Antibody design against ferredoxin-thioredoxin reductase subunit A2

A surface of mixed charge poses an awkward chemical problem, because its polar groups are already well served by water and a binder must compensate for any that it buries. The site considered here, on the chloroplastic ferredoxin-thioredoxin reductase subunit A2 of Arabidopsis thaliana, was of this kind, with acidic, basic and nonpolar side chains interspersed across helix, strands and loops.

The target sequence was: CDIAVKSAASVDADADLSSSTSLETEEDEKAKEKIGARVRVTVPLKVYHVVRVPEVELMGMEGFIKDYVVLWKGKKISANLPFKVQFVKEIEGRGPVKFFTHLKEDEFELIDP

The starting binder was an antibody Fv: VH: QVQLQESGPGLVKPSETLSLTCTVSGFSVSDYSWHWVRQAPGKGLEWLGVIYPGGSTNYNTPFTSRLTISVDTSKNQFSLKLSSVTAADTAVYYCARKYYGGFAHWGQGTLVTVSS VL: EIVLTQSPDFQSVTPKEKVTITCRASQSVDNYLHWYQQKPDQSPKLLIKHASTLQSGIPSRFSGSGSGTDFTLTINSLEAEDAATYYCQQSDNLLWTFGQGTKLEIK

The two are predicted to dock like this:
């Protein structure tokens, strides 16, 4: 089973343009209804952008959907990973550290608390 | 054009369960997220919780043990149940739909009084 | 819990004047801050979403600004119909909160 590797930063380059425009599809509009939902990562994924943590395995981690991003500077982008998801990981010596990762719909499931 | 309408008893006795229904017109209840917000007389707005497409929920911390939000697709409705009510639960209850994080659509609200 | 503190709690204002209402968050909410108008015995009405985006159908005299912890709602030329209570609301985390409200009355 291959482990998918993601490189997403706690400060990313994507514009946070979460407004409705004529460029967004009905599917995009319905996906935005999930903003705020709790999620769990369901596939092997690794990220490297958490400060002083060389690698974080995301599979099984819980977070929530912070935003749904399909526009950059007012233009529709190729939204391979449109869900901006926030995680918090306890780091020894630092306490809780917030970070973000962009995911696609088949990489997580919605959960109850 | 979505329309939301709250319904339910206006009077509930202490310790009983407050039960409200929101009837949705114009949208399928199963495709969208739905919220409950309340406002005690003379007070501000308080978010209670949400149900997302697929049925997952999230409730504000004071309500996690008492609140249930659910969907009835056959009637195109979603509902709120708040158990073990006290006078502090007297409020106008609104159903609402979020659009991008802001509540763009609200029901007209229904006053529920908790009294012996 | 993110606490939103509005200022002022109450203001008596003259038509045609510029009015500002502030909302301060206890921690950063980035731009996930929204404004509502509520008239007596009515449901709240969304005015501004994401700090500065005017909701469809809202008069252009309303505007919003700010990010992070400090936000402002501005009414550039107050009209008598703008007498209402105004609320800010954040959607930055799992627990959404409202400010305590600012009541505007017309002199």
């Amino acid at each position: 089973c291959d482990i998918a590797v993601k490189s997403a930063a706690s400060v990313d380059a994507d514009a946070d343009l979460s407004s409705s425009t004529s460029l967004e599809t009905e599917e995009d509009e319905k996906a935005k209804e999930k903003i705020g939902a709790r999620v769990r990562v369901t596939v092997p994924l690794k990220v490297y952008h958490v400060v002083r943590v060389p690698e974080v395995e995301l599979m099984g981690m819980e977070g929530f959907i912070k935003d749904y991003v399909v526009l950059w500077k007012g233009k529709k982008i190729s939204a391979n990973l449109p869900f901006k998801v926030q995680f918090v990981k306890e780091i020894e010596g630092r306490g809780p550290v917030k970070f973000f990762t962009h995911l696609k719909e088949d990489e997580f499931e919605l959960i109850d608390p | 054009q979505v329309q939301l309408q709250e319904s339910g008893p206006g009077l509930v006795k202490p310790s009983e369960t407050l039960s409200l229904t929101c009837t949705v017109s114009g949208f399928s209840v199963s495709d969208y997220s739905w919220h409950w917000v309340r406002q005690a007389p003379g007070k501000g707005l308080e978010w209670l919780g949400v149900i997302y497409p697929g049925g997952s929920t999230n409730y504000n911390t004071p309500f996690t043990s008492r609140l249930t939000i659910s969907v009835d697709t056959s009637k195109n409705q979603f509902s709120l149940k708040l158990s073990s009510v006290t006078a502090a639960d007297t409020a106008v209850y609104y159903c609402a739909r979020k659009y991008y994080g802001g509540f763009a659509h609200w029901g007209q609200g229904t006053l529920v009084t908790v009294s012996s | 819990e993110i606490v939103l503190t509005q200022s002022p709690d109450f203001q008596s204002v003259t038509p045609k004047e510029k009015v500002t209402i502030t909302c301060r968050a206890s921690q950063s909410v980035d731009n996930y801050l929204h404004w509502y108008q509520q008239k007596p015995d009515q449901s709240p009405k969304l005015l501004i979403k994401h700090a500065s985006t005017l909701q469809s159908g809202i008069p252009s005299r309303f505007s919003g600004s700010g990010s992070g912890t400090d936000f402002t709602l501005t009414i550039n030329s107050l009209e008598a119909e703008d007498a209402a209570t105004y609320y800010c609301q954040q959607s930055d985390n799992l627990l959404w909160t409202f400010g305590q409200g600012t009541k505007l009355e017309i002199k």

All complexes described here were modeled, and the binding outcomes were predicted from them rather than measured. Residues are numbered sequentially along each chain, not by an antibody scheme. Binder residues are marked VH or VL, and unmarked residues belong to the target. Each design was made from and compared with the best so far, called the baseline.

1. The change VL N93D placed an acid in CDR-L3, where the asparagine had only grazed target F64. Predicted affinity was essentially unchanged, and the starting design remained the baseline. The aspartate made the same marginal contact, suggesting that charge mattered little at this peripheral position.

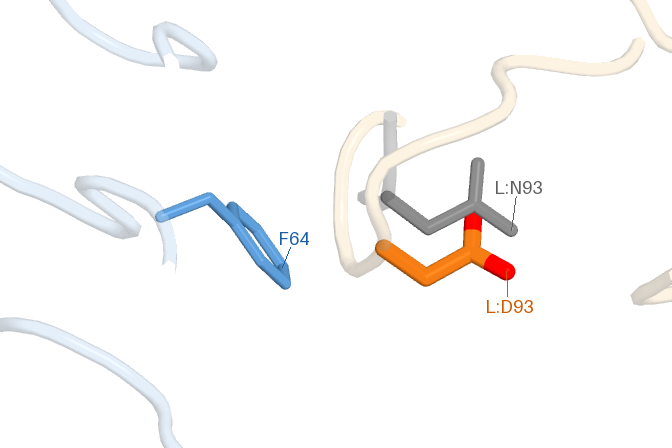
VL N93D beside target F64, with the old side chain in gray, the new one in orange and the target in blue. These views use one predicted model apiece and draw its polar contacts as dashes; the text counts only contacts that most of the models share.

2. This design combined VH Y99D with VL N31D, L94S and W96R. VH Y99 had brushed S20 and E29, VL N31 had brushed D16, VL L94 had rested against R38 and F64, and VL W96 had lacked a steady partner. The design ranked far lower and was discarded. The antibody could not be placed reliably on the target. Losing nonpolar bulk from CDR-L3 may have contributed, but no single change could be blamed.

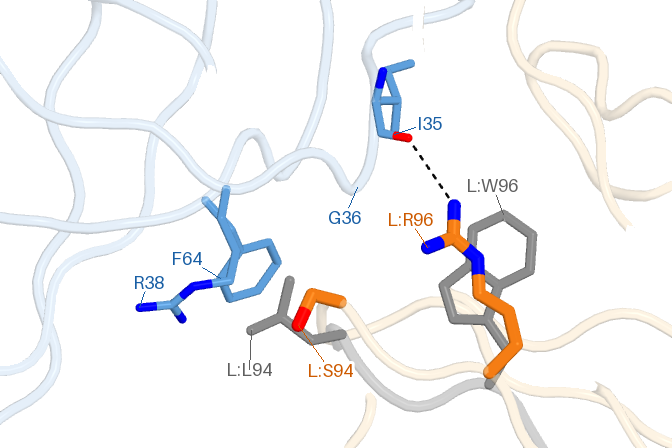
VL L94S and W96R with target I35, G36, R38 and F64.

3. VL N93S and L94F altered the asparagine at the edge of F64 and the leucine lying against R38 and F64. The pair was predicted to bind about as well as the baseline and was not kept. The serine and phenylalanine retained their predecessors' contacts, so the R38 and F64 surface apparently accepted either an aliphatic or an aromatic partner.

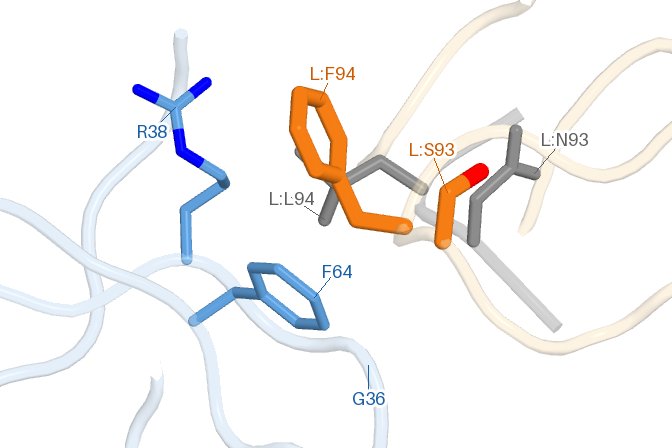
VL N93S and L94F with target G36, R38 and F64.

4. VH N58K and VL N31D put charges in place of asparagines that had made glancing contact, the former with R38 and P113 and the latter with D16. Predicted affinity was far lower, and the baseline stood. No dependable binding geometry emerged. Repulsion between the new lysine and R38 was a plausible cause, although that change was not tested alone.

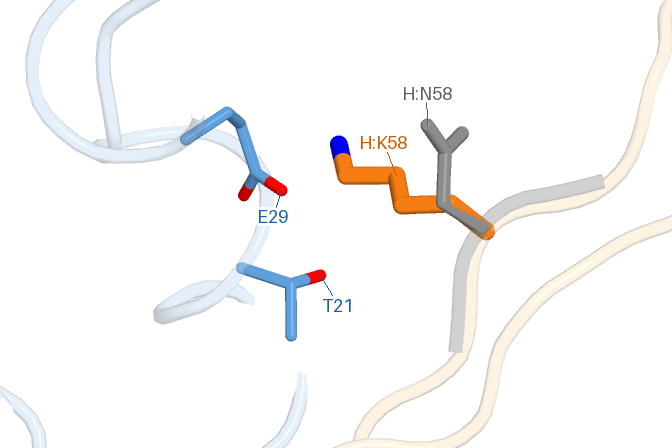
VH N58K with target T21 and E29, the old binder superimposed on the new pose.

5. VH Y100D was paired with VL L94F. The CDR-H3 tyrosine had lain against S19, S20 and K32, hydrogen bonding to the serines' backbone and to E29, while the leucine had covered R38 and F64. This design ranked higher and became the baseline. VH D100 only grazed K32, and VL F94 kept the leucine's partners. Elsewhere, VL D30 gained a salt bridge to K66 and VL N93 settled against F64. Closer light-chain engagement may have outweighed the lost tyrosine contacts, but neither change could be credited separately.

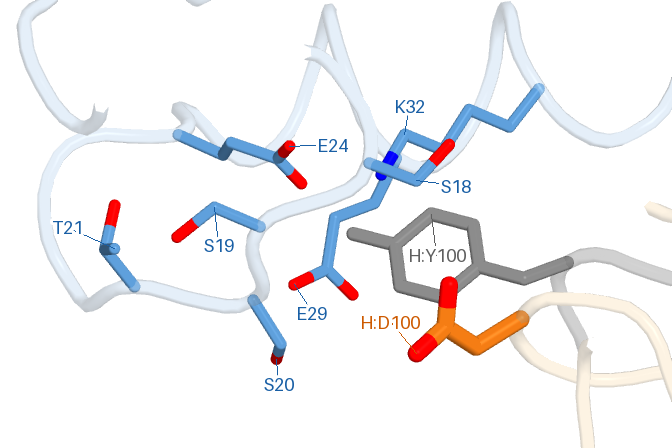
VH Y100D with target S19, S20, E29, K32 and neighboring residues.

6. VL D92V removed an aspartate that had formed a salt bridge with K66, and VL F94Y added a hydroxyl to the ring against R38 and F64. The result was predicted to bind far worse and was dropped. The pose shifted, bringing VH Q1 to K6 and S7. The tyrosine kept the ring contacts, whereas the valine merely brushed F64 and K66. Loss of the charge pair was the likelier explanation, though a cost from the hydroxyl could not be excluded.

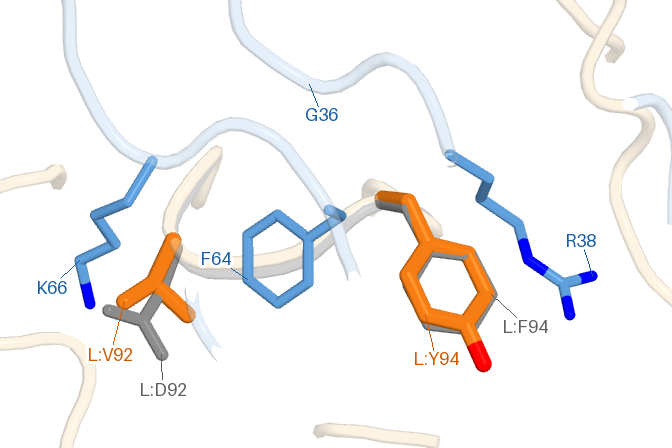
VL D92V and F94Y with target G36, R38, F64 and K66, the old binder superimposed on the new pose.

7. VH S33K and T57Y enlarged two small polar residues. The CDR-H1 serine had hydrogen bonded to E33, and the CDR-H2 threonine had bonded through its backbone to D112. Predicted affinity was slightly higher, and both changes entered the baseline. The lysine kept a backbone bond to E33, lay along that residue and reached the backbone of I35. The tyrosine kept its bond and covered D112 and P113, while the VL D30 bridge to K66 disappeared. The longer reach of either side chain may have supplied the small gain.

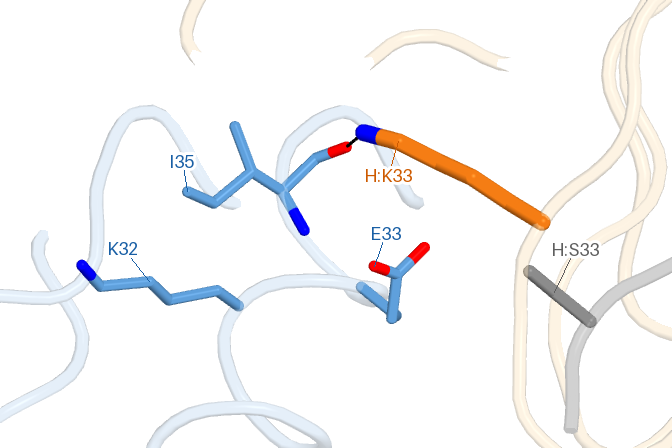
VH S33K with target K32, E33 and I35.

8. VH S56V and the reversion VH Y57T were combined with VL N31D and N93S. VH S56 had rested on L110, VH Y57 on D112 and P113, and VL N93 on F64, while VL N31 had no stable contact. The design was predicted to bind better, and all four changes were carried forward. In a shifted pose, VH V56 met L110 and I111, VH T57 hydrogen bonded to D112, and VH Y52 also reached L110. VH N58 exchanged its bond to the G36 backbone for bonds to the backbone of R38 and I111. VL D31 remained unengaged, and VL S93 and F94 drew back from F64. A better nonpolar match around L110 was a reasonable inference, but the contributions were not separated.

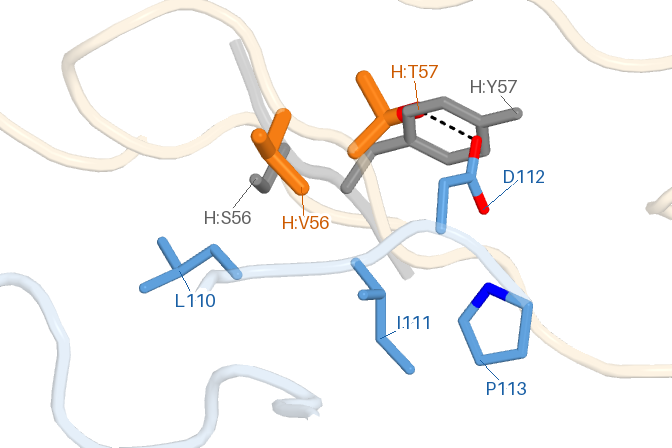
VH S56V and Y57T with target L110, I111, D112 and P113.

9. VH Y52F removed the hydroxyl from a tyrosine that had lain across K34, G36, A37 and L110 and hydrogen bonded to the backbone of G36 and A37. The ranking scarcely moved, so the tyrosine stayed. Phenylalanine lost the bonds but preserved the packing, which suggested that the ring mattered more than the hydroxyl. New salt bridges elsewhere, to K30 and K66, may also have compensated.

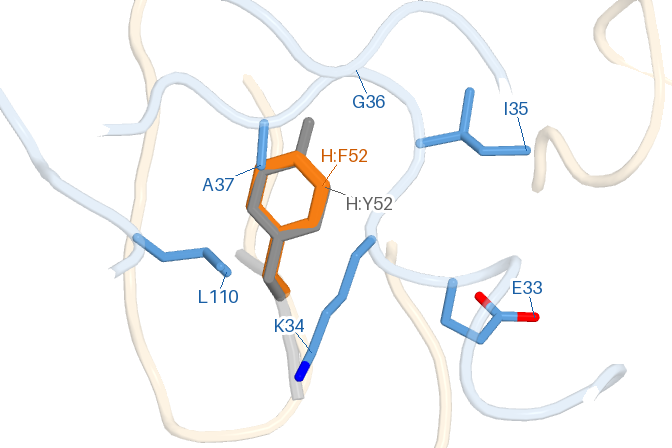
VH Y52F with target E33 through A37 and L110.

10. The same VH Y52F change, at the ring over K34, G36, A37 and L110, was joined by VH G101N, at a CDR-H3 glycine with no steady partner. Predicted affinity was level with the baseline, which was retained. The ring again packed without hydrogen bonding, and the asparagine bonded to the K66 backbone. VH D100 came close to the like-charged D67, possibly offsetting any benefit.

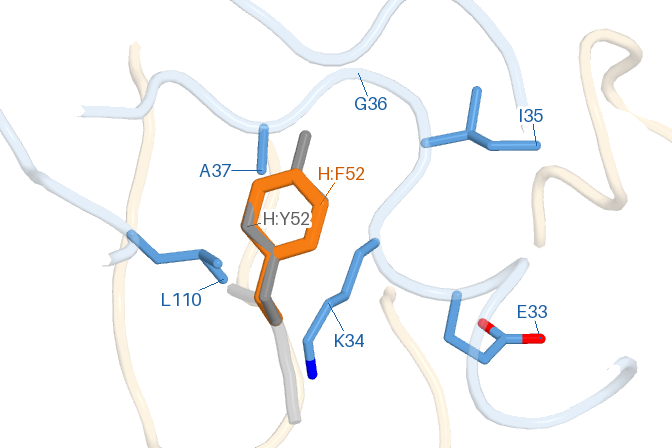
VH Y52F in the paired design, with target K34, G36, A37, L110 and neighbors.

11. VH G101N was then made alone, adding a side chain where glycine had made no consistent contact. It ranked slightly higher and became the baseline. The asparagine only skimmed I35 and K66, while VL Y32 gained a hydrogen bond to D67 and VL D92 lost its backbone bond to K66. These contacts did not clearly explain the gain, which might have reflected a less flexible loop.

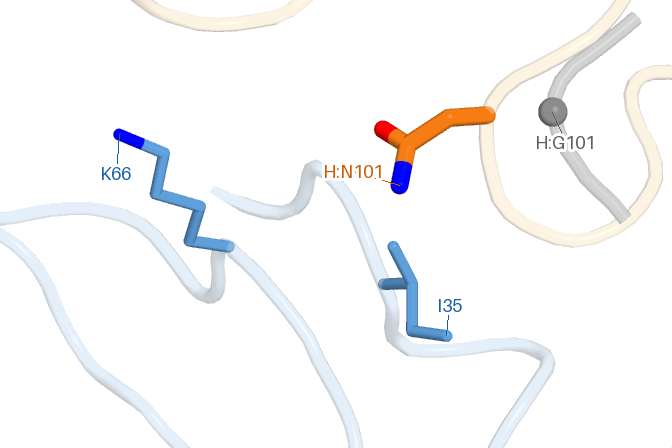
VH G101N with target I35 and K66.

12. VL D92Y and F94L changed CDR-L3 again. The aspartate had formed salt bridges with K66 and K98 and a backbone bond to Q86, and the phenylalanine had covered R38 and F64. Predicted affinity was far lower, and neither change was kept. The tyrosine lay against K66, K98 and F100 and made a backbone bond to K66, while the leucine met G36 and F64. Since leucine and phenylalanine had seemed interchangeable in design 3, the loss probably came from removing the carboxylate, for which added packing was a poor substitute.

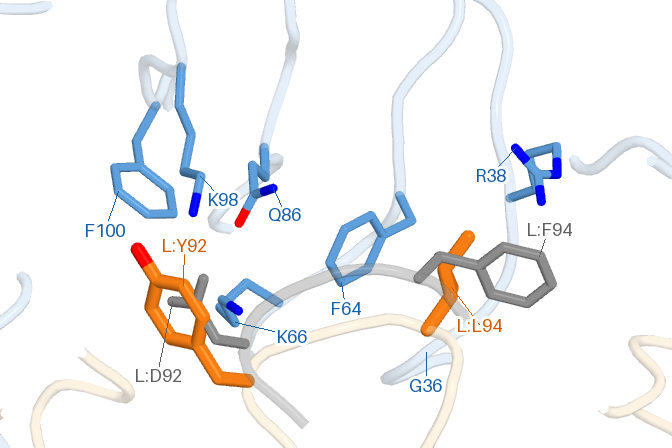
VL D92Y and F94L with target R38, F64, K66, Q86, K98 and F100.

13. VL Y32E replaced a CDR-L1 tyrosine that had leaned on K66 and hydrogen bonded to D67, and VL S93T altered a serine at the fringe of F64, Q86 and K98. The design was predicted to bind about equally well, leaving the baseline in place. The glutamate only grazed K66, and the threonine stayed peripheral. New heavy-chain contacts with D16 and L17 may have made up for the missing ring.

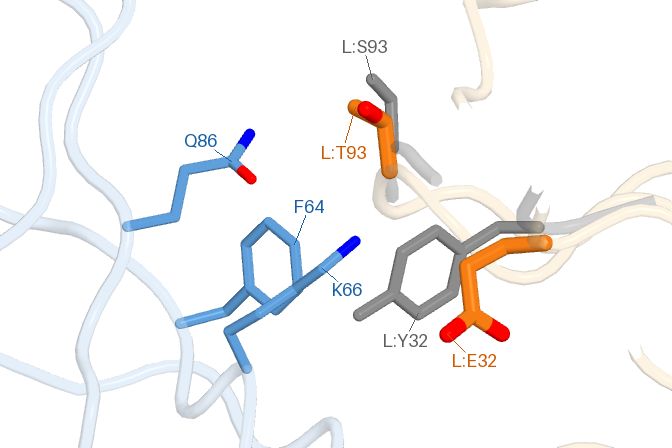
VL Y32E and S93T with target F64, K66 and Q86, the old binder superimposed on the new pose.

14. This design carried VH Y32N, N58F, Y99S and D100L. VH Y32 had rested on E33, VH N58 had bonded to the backbone of R38 and I111, VH Y99 had brushed E29 and K32, and VH D100 had formed a salt bridge with K32. It ranked far lower and was set aside. Its position on the target was too uncertain to assign contacts. Removing several interactions together probably undermined the interface, with individual costs unresolved.

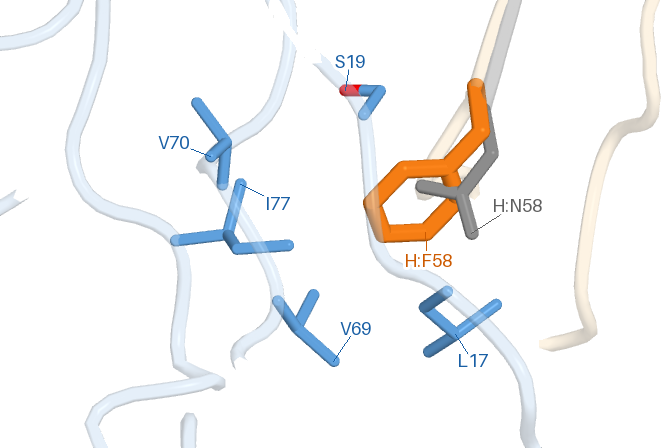
VH N58F with target L17, S19, V69, V70 and I77, the old binder superimposed on the new pose.

15. VH Y99E and D100Y exchanged the order of ring and acid in CDR-H3, where the tyrosine had skimmed E29 and K32 and the aspartate had paired with K32. No appreciable difference in predicted affinity followed, and the baseline held. The glutamate found no steady partner, while VH Y100 lay against S18, S19, S20 and K32 and bonded to E29. These contacts appeared to balance the lost salt bridge, a caution against crediting design 5 to the aspartate alone.

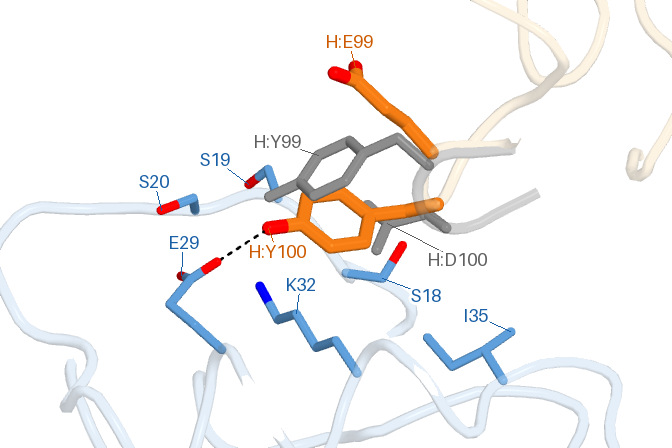
VH Y99E and D100Y with target S18, S19, S20, E29, K32 and I35.

16. VL S28Q lengthened a CDR-L1 residue whose backbone had hydrogen bonded to K98. The design ranked alongside the baseline and was not adopted. Glutamine made the same bond, as might be expected for a contact that did not involve the side chain.

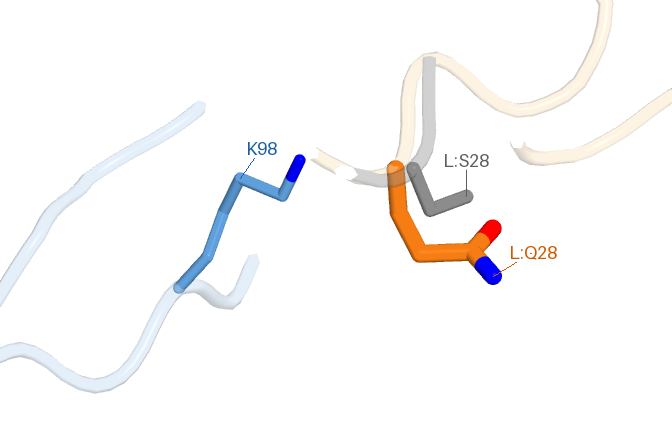
VL S28Q with target K98.

17. VH Y99L replaced the tyrosine lightly touching E29 and K32. It was predicted to bind neither better nor worse, so the baseline was unchanged. Leucine made no persistent contact, implying that the ring had contributed little.

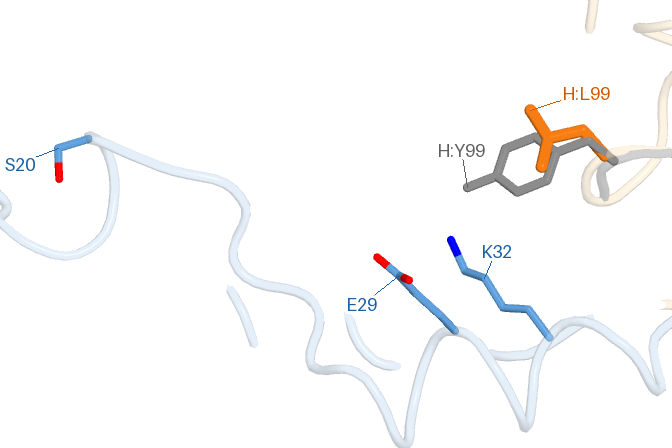
VH Y99L with target S20, E29 and K32.

The best overall was design 11, which differed from the start by VH S33K, S56V, Y100D and G101N and by VL N31D, N93S and L94F. Its predicted affinity was far higher than that of the starting antibody, although confidence in its modeled interface was only moderate.

Its sequence was: VH: QVQLQESGPGLVKPSETLSLTCTVSGFSVSDYKWHWVRQAPGKGLEWLGVIYPGGVTNYNTPFTSRLTISVDTSKNQFSLKLSSVTAADTAVYYCARKYDNGFAHWGQGTLVTVSS VL: EIVLTQSPDFQSVTPKEKVTITCRASQSVDDYLHWYQQKPDQSPKLLIKHASTLQSGIPSRFSGSGSGTDFTLTINSLEAEDAATYYCQQSDSFLWTFGQGTKLEIK

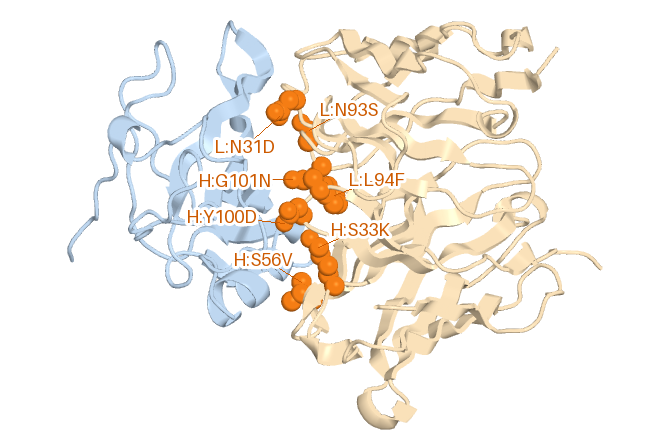
The final complex, with the target in pale blue, the binder in pale orange and side chains that differ from the start as orange spheres.

On the light chain, the predictions favored an acid at VL 92, facing target K66 and K98, and a nonpolar side chain such as phenylalanine at VL 94, against R38 and F64. On the heavy chain, they favored an aromatic ring at VH 52 over K34, G36 and A37, a compact hydrophobic residue at VH 56 beside L110 and I111, and asparagine at VH 58 to bond with the target backbone. Target E33 was held by VH Y32, K33, P53 and R97, and asparagine at VH 101 gave a slight predicted advantage. VH 100 accommodated aspartate or tyrosine near K32, while VL 28, VL 93 and VH 99 tolerated some variation.

The predictions disfavored removing the VL 92 charge, placing lysine or phenylalanine at VH 58, and making VL 94 and VL 96 polar together. Each of these warnings rested on designs with multiple changes, and the best supported was to keep a carboxylate opposite K66 and K98.